Scientist: A phenylalanine sits among the acidic side chains of a helix at this site. The target is a putative tRNA (cytidine(34)-2'-O)-methyltransferase from Listeria innocua serovar 6a, and the binder is a nanobody, numbered sequentially rather than by an antibody scheme.

The target is MPNHIVLYQPEIPANTGNISRTCAGTDTYLHLIRPLGFSTDDKMLKRAGLDYWDNVKLSYYDSLDEFFEKNAGGEFYYITKFGRHVYSDVDYSDPNKNYFFVFGKETTGLPDELLQANEENCLRIPMTDHIRSLNLSNTAAVLAYEALRQQSFGALLQEPNYDRKIFKD

The starting nanobody is QWQLVESGGGLVQAGGSLRLSCTASGFTFTLIMMGWYRQTAGNEREWVAFISSKGRTVYADSVKGRFTISRDNAKNTVYLQMNSLKPEDTAVYYCATAGSGSTRGSSWGQGTPVTVSS

Co-folded model of the target and the binder:
């Protein structure tokens, strides 16, 4: 799967835990750029991530420079309420590309210099004017599933296969 | 509003050398990883080399050992020294941030064309 979620200096362990669950369920790579606002042993992180944390394809970085160096050749998109392009207008359908959805700190977002230098790749999720922003874990799920929708959900299970049956075969 | 202006391209024979320059205006390089992309006719831009704010470098496999990227933060300038040029290095070379990617429009300059004849 060519999808990657990148969290820049995440601050709230429950959000990162929930995002790890999304990544595990969608075979999406998770990238964490330090410093983190919590220990990876944090109770709230483990509660939100449950058993899924150990099953996610996870990488750590000490800076944005290290992240870009190690992922050269990727397609990078910066998810911000200030973006001038709607997230769903981008083409994520090429299986030979790696799509990186980059999210900022829960409090202050991504560095202004990064956004200003990459304006054309700053993407917005449309919302009403009633709120300032959506929760980080919700925005990560929105991006992951829009990319997957364009990729026809890859190898994800699209039919139920459970012992309990609601509908007759 | 910031801009990137590329220069130094031209026509050169295989085995030759060129030095490309990219000058930024409207911002400084202090926190931005910069680099070079290139684009051949009919294809998307591909990355060539990047240099971090602290001078760490990364190169595409196709140019390792032949190209050297450097930066002068006092002049807001990034350089690409291209040695042992091959016909397949023929492209328009663009300066951009490492986070610009290859497929979506960004604040790219006009680029500087490089033609390597056999």
């Amino acid at each position: 799967m060519p999808n990657h979620i990148v969290l820049y200096q995440p601050e709230i362990p429950a959000n990162t835990g929930n995002i790890s669950r999304t990544c595990a369920g969608t075979d999406t790579y998770l990238h964490l750029i330090r410093p983190l606002g919590f220990s990876t042993d944090d109770k709230m992180l483990k509660r939100a991530g449950l058993d899924y944390w150990d099953n996610v394809k996870l990488s750590y970085y000490d800076s944005l420079d290290e992240f870009f160096e190690k992922n050269a050749g990727g397609e990078f998109y910066y998810i911000t309420k200030f973006g001038r392009h709607v997230y769903s207008d981008v083409d994520y359908s090429d299986p030979n590309k790696n799509y990186f959805f980059v999210f900022g700190k829960e409090t202050t977002g991504l560095p202004d210099e990064l956004l200003q230098a990459n304006e054309e790749n700053c993407l917005r999720i449309p919302m009403t004017d009633h709120i300032r922003s959506l929760n980080l874990s919700n925005t990560a799920a929105v991006l992951a599933y829009e990319a997957l929708r364009q990729q026809s959900f890859g190898a994800l299970l699209q039919e139920p296969n459970y012992d309990r049956k609601i509908f007759k075969d | 509003q910031w801009q990137l202006v590329e220069s130094g391209g031209g026509l050169v024979q295989a085995g030759g050398s060129l030095r490309l320059s990219c000058t930024a205006s409207g911002f400084t390089f202090t926190l931005i990883m910069m680099g070079w992309y290139r684009q051949t006719a009919g294809n998307e831009r591909e990355w060539v080399a990047f240099i971090s704010s602290k001078g760490r470098t990364v190169y595409a496999d196709s140019v390792k050992g032949r190209f050297t990227i450097s930066r002068d933060n006092a002049k807001n300038t990034v350089y690409l020294q291209m040695n042992s040029l091959k016909p397949e290095d023929t492209a328009v070379y663009y300066c951009a941030t490492a986070g610009s990617g290859s497929t979506r429009g960004s604040s790219w300059g006009q680029g500087t064309p490089v033609t390597v004849s056999s």

Colleague: That is target F68, near D65 and E69. Structures and binding changes here are computed, not measured, reflecting how a prediction model rates each variant's interface. Each round is compared with the template, the best design so far.

Scientist: In CDR1, M33 lies against target D65, F68 and E69. What does M33Y do?

Colleague: It is predicted to be beneficial and becomes the template. The tyrosine touches target L64, D65 and F68, while binder F50 gains target F68 and E69. An aromatic ring may suit this partly hydrophobic patch.

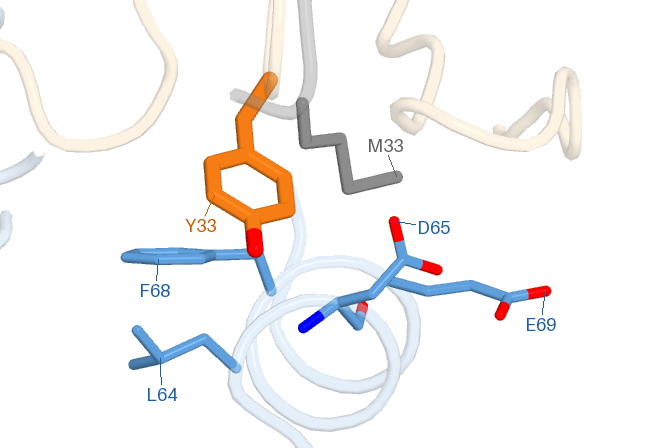
M33Y, with the old side chain gray, the new one orange, and target L64, D65, F68 and E69 blue. Each close-up shows one of several predicted models, with close polar atoms joined by dashes; the discussion ignores those that don't recur across predictions.

Scientist: S53 in CDR2 hydrogen-bonds to target D65. How about S53T?

Colleague: Predicted affinity is lower, so serine stays. Threonine keeps the bond, and its binder neighbors add others to D65, so the contacts don't explain the loss.

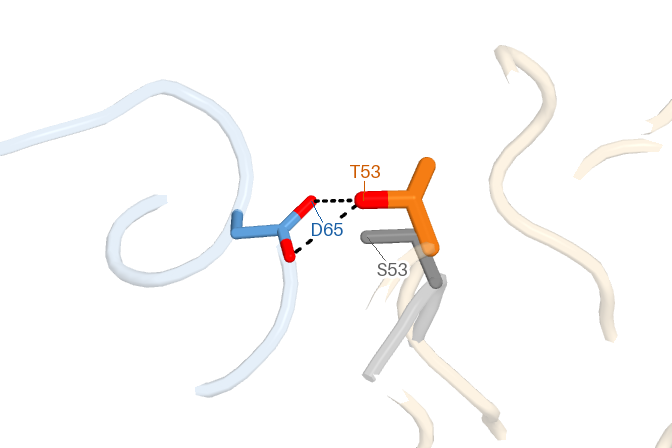
S53T beside target D65.

Scientist: And S106N, where the CDR3 serine hydrogen-bonds to target E120?

Colleague: That substitution is expected to hurt. Asparagine only grazes E120, and binder R104 loses its bond to that residue's backbone. The short hydroxyl probably fits the spacing better than an amide.

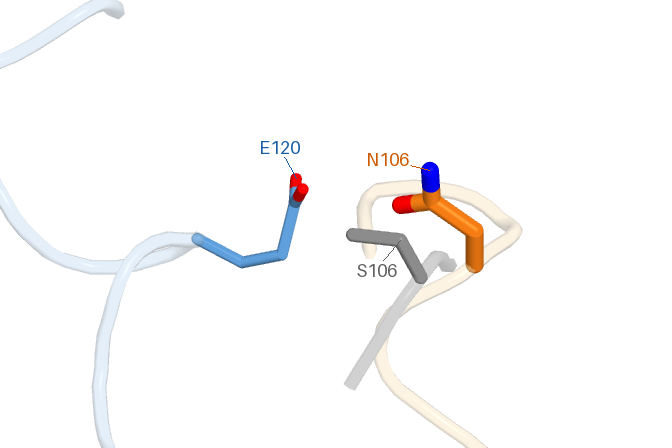
S106N beside target E120.

Scientist: V58 in CDR2 rests on target E69 and A72. What happens with V58I?

Colleague: It is far inferior by the score. No reliable pose emerges, so there are no new contacts to read. Perhaps the space against the helix cannot take an extra carbon.

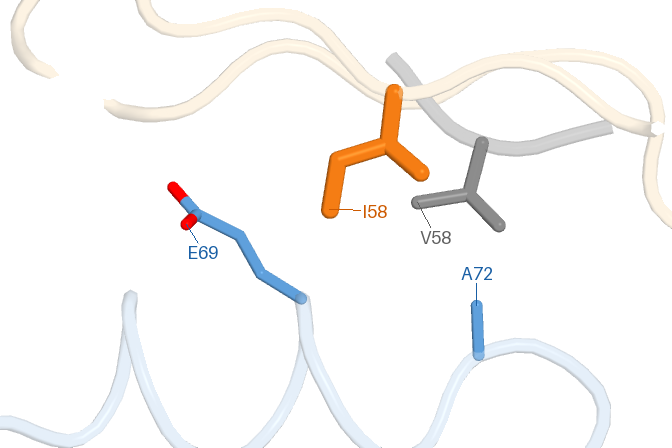
V58I with target E69 and A72.

Scientist: Suppose S53T and V58I come with S100A and T103S in CDR3. S100 brushes target G74, E75, N118 and N121, while T103 has no consistent partner.

Colleague: Predicted affinity is much lower, and the binder cannot be placed with confidence. V58I is a plausible cause, given its effect alone, but this round doesn't separate the four.

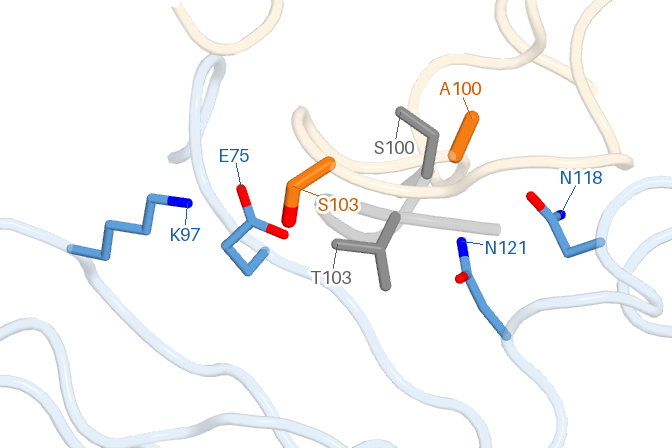
S100A and T103S with target E75, K97, N118 and N121.

Scientist: What about T103S alone, at that unengaged threonine?

Colleague: It is predicted to be neutral and isn't kept. The serine hydrogen-bonds to target E75 and Y77, while binder R104 loses its bond to the target E120 backbone. New surface hydrogen bonds may barely repay the cost of displacing water.

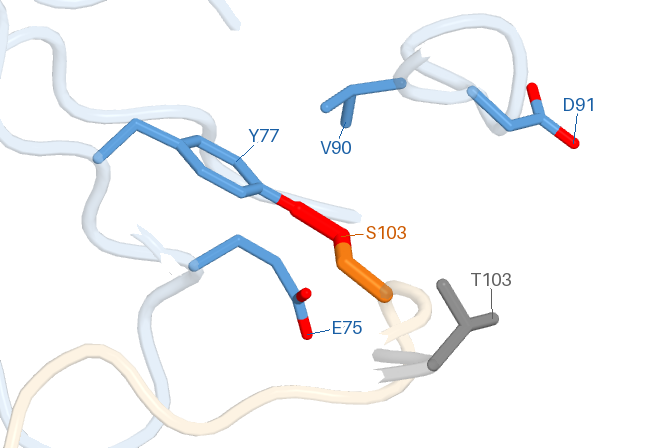
T103S with target E75, Y77, V90 and D91.

Scientist: Take F50R, R56N, G99S and S102K together. In CDR2, F50 touches target F68, E69 and A72, and R56 forms a salt bridge with E69. In CDR3, the backbones of G99 and S102 bond to target N121 and E75, respectively.

Colleague: The set is expected to hurt badly, and it yields no trustworthy pose. Removing an aromatic contact and a salt bridge together could be responsible, though no single substitution can be blamed.

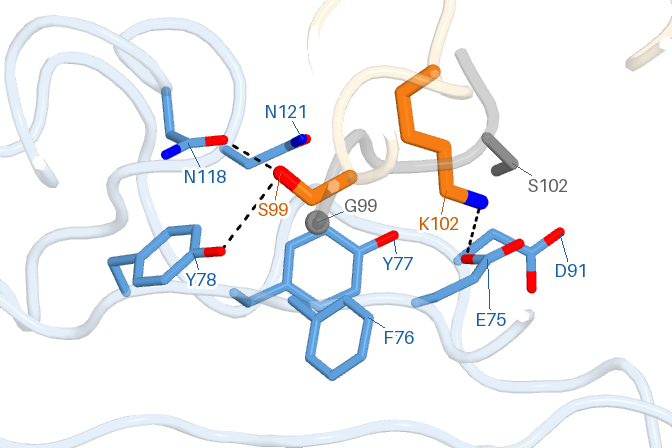
G99S and S102K with target residues including E75, Y77, Y78 and N121.

Scientist: A98 in CDR3 just reaches target F76. How does A98Q fare?

Colleague: About level by the score, so alanine remains. Glutamine settles against F76, but binder S102 and R104 lose their bonds to target E75 and E120. The gains and losses may cancel.

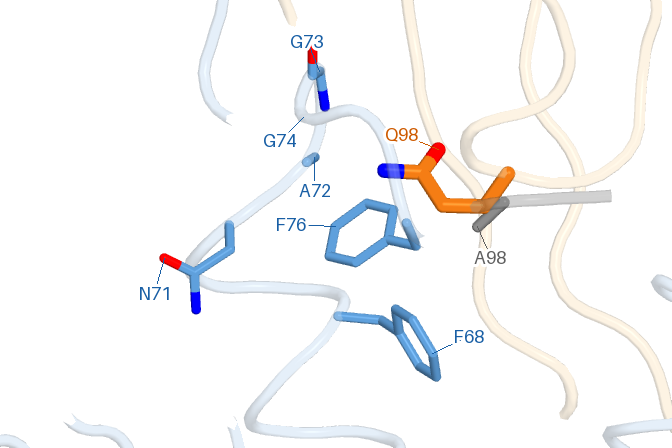
A98Q with target residues including F68, A72 and F76.

Scientist: Back at binder V58, against target E69 and A72, what does V58W give?

Colleague: Much lower predicted affinity, with no dependable placement. Both larger residues tried here fare poorly, which suggests a size limit.

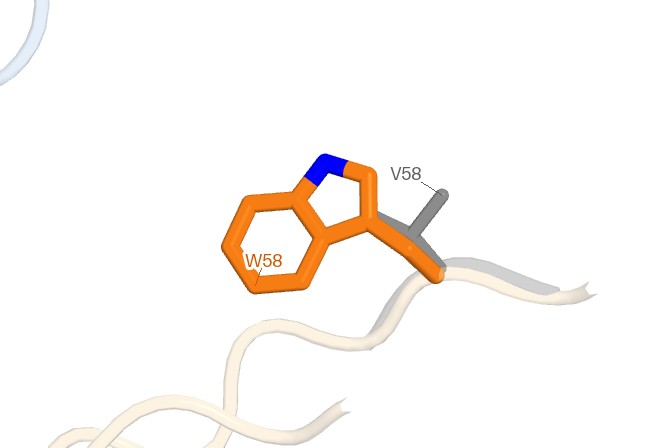
V58W, with the template laid onto the variant's pose and no target residue near enough to draw.

Scientist: Binder Y33 contacts target L64, D65 and F68. What about Y33E?

Colleague: It is predicted to be deleterious. Glutamate gives up L64 and F68 and sits close to D65, which loses its bond to binder S53. Charge repulsion and lost hydrophobic contact are the likely reasons.

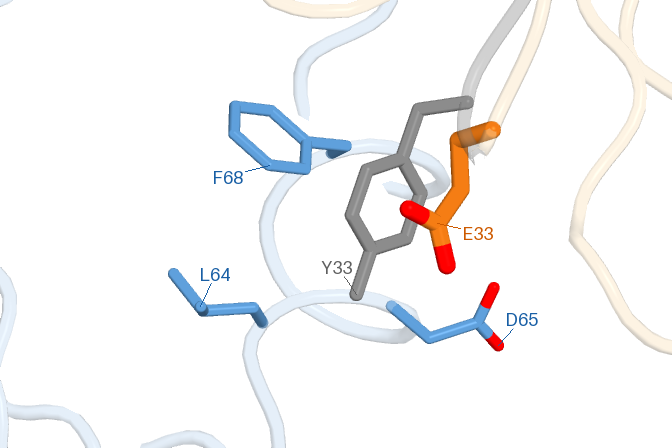
Y33E with target L64, D65 and F68.

Scientist: Now consider Y33M, S53T, K54D and T103S. Y33 has those same contacts, S53 bonds to target D65, its CDR2 neighbor K54 skims D65, and T103 has no regular contact.

Colleague: This variant is far superior by the score, and all four substitutions enter the template. M33 touches target D65 and E69. T53 presses against D65 and bonds to it through both backbone and side chain, D54 lies near that same acid, and S103 grazes target E75 and K97.

The contacts don't readily explain the gain, since the two aspartates should repel. Earlier, methionine trails tyrosine, S53T is expected to hurt and T103S is neutral. K54D is never tested alone, so the credit belongs to the combination.

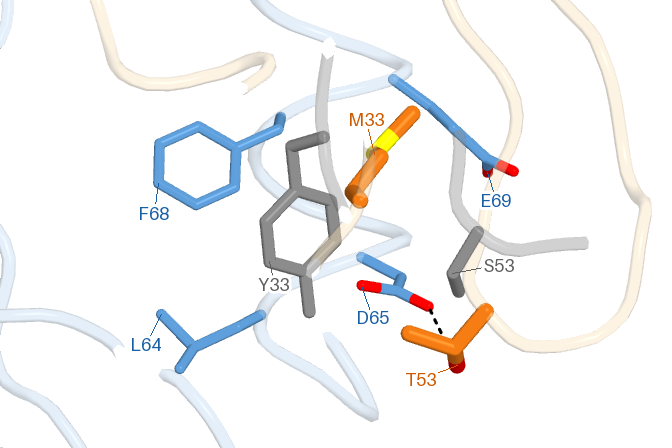
Y33M and S53T with target L64, D65, F68 and E69.

Scientist: What of M33H with G99M, S102R and G105H in CDR3? M33 touches target D65 and E69, the G99 backbone bonds to target Y78, S102 bonds to target E75, and G105 brushes target E120 and N121.

Colleague: Together they are predicted to be strongly deleterious. H33 bonds to target D65, M99 meets target F68, and R102 forms a salt bridge with target E75 but approaches the like-charged target K97. The pose shifts, and binder L31 and I32 lose target E113. The added bulk may displace the binder, though the individual effects are unresolved.

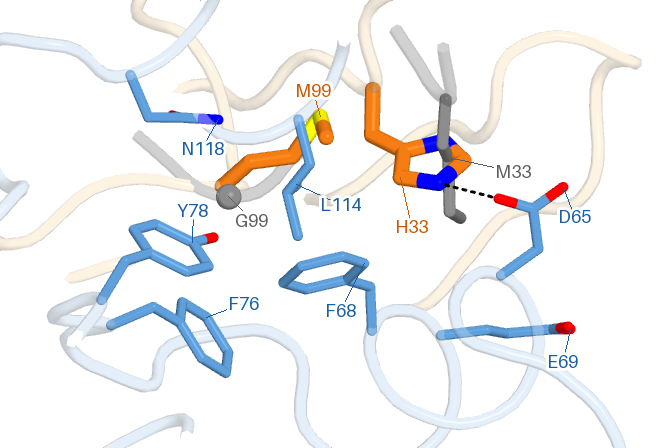
G99M and M33H with target residues including D65, F68, E69 and Y78.

Scientist: Binder S102 holds target E75 through both backbone and hydroxyl. What does S102T do?

Colleague: It is expected to help slightly and is carried forward. Threonine keeps both bonds and adds no contact. Its branched side chain might steady the loop.

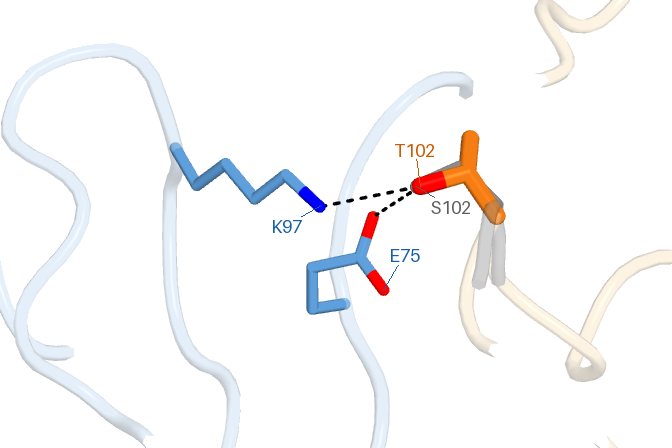
S102T with target E75 and K97.

Scientist: And D54Y, replacing the binder aspartate near target D65?

Colleague: Predicted affinity is far lower, so aspartate stays. Tyrosine lies against D65 and removes the like-charge pairing, while framework W47 loses target G73. Those changes hardly explain so large a drop. Aspartate may favor a useful CDR2 shape.

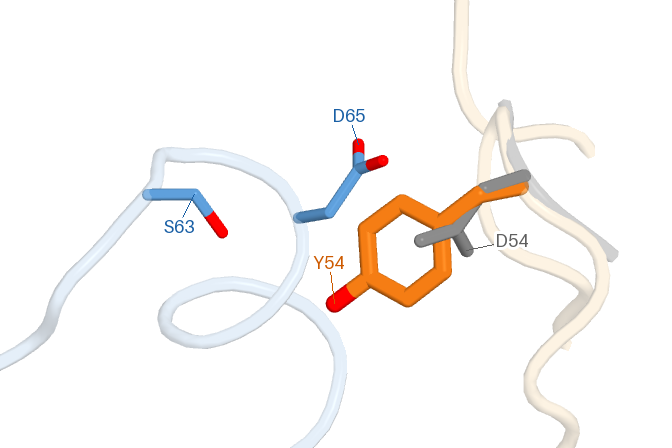
D54Y with target S63 and D65.

Scientist: Which design ranks highest overall?

Colleague: The one differing from the start by S53T, K54D, S102T and T103S, with methionine back at 33. Its predicted affinity is far higher than the start's, and its interface is modelled with confidence.

Its sequence is QWQLVESGGGLVQAGGSLRLSCTASGFTFTLIMMGWYRQTAGNEREWVAFISTDGRTVYADSVKGRFTISRDNAKNTVYLQMNSLKPEDTAVYYCATAGSGTSRGSSWGQGTPVTVSS

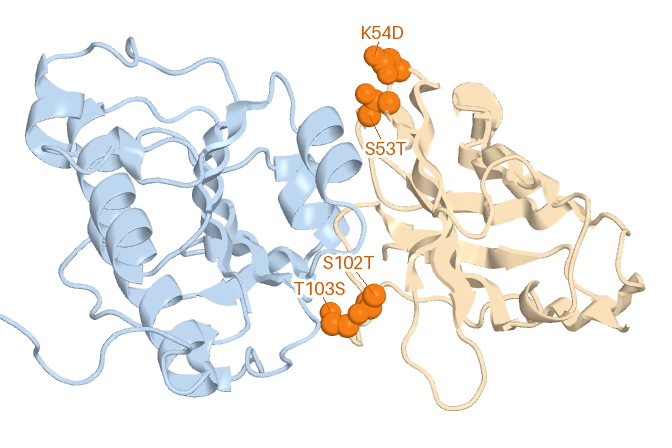
The final complex, with the target pale blue, the binder pale orange and side chains that differ from the start as orange spheres.

Scientist: So what does this target want from a binder?

Colleague: Along the target helix bearing D65, F68 and E69, the predictions favor binder M33 for packing, T53 for hydrogen bonds, R56 for a salt bridge and a compact valine at 58. M33 and T53 are favored in company with D54 and S103; without that combination, tyrosine and serine rank higher. Binder W47 and F50 cover target A72, while binder L31 and I32 rest on target E113.

In CDR3, they favor small hydroxyl residues, with T102 facing target E75 and S106 facing target E120, alongside backbone bonds from binder G99 and S100 to target Y78 and N121. They disfavor larger residues at 58, glutamate at 33, tyrosine at 54, asparagine at 106, and the combinations that enlarge G99 while putting a long, positive side chain at 102.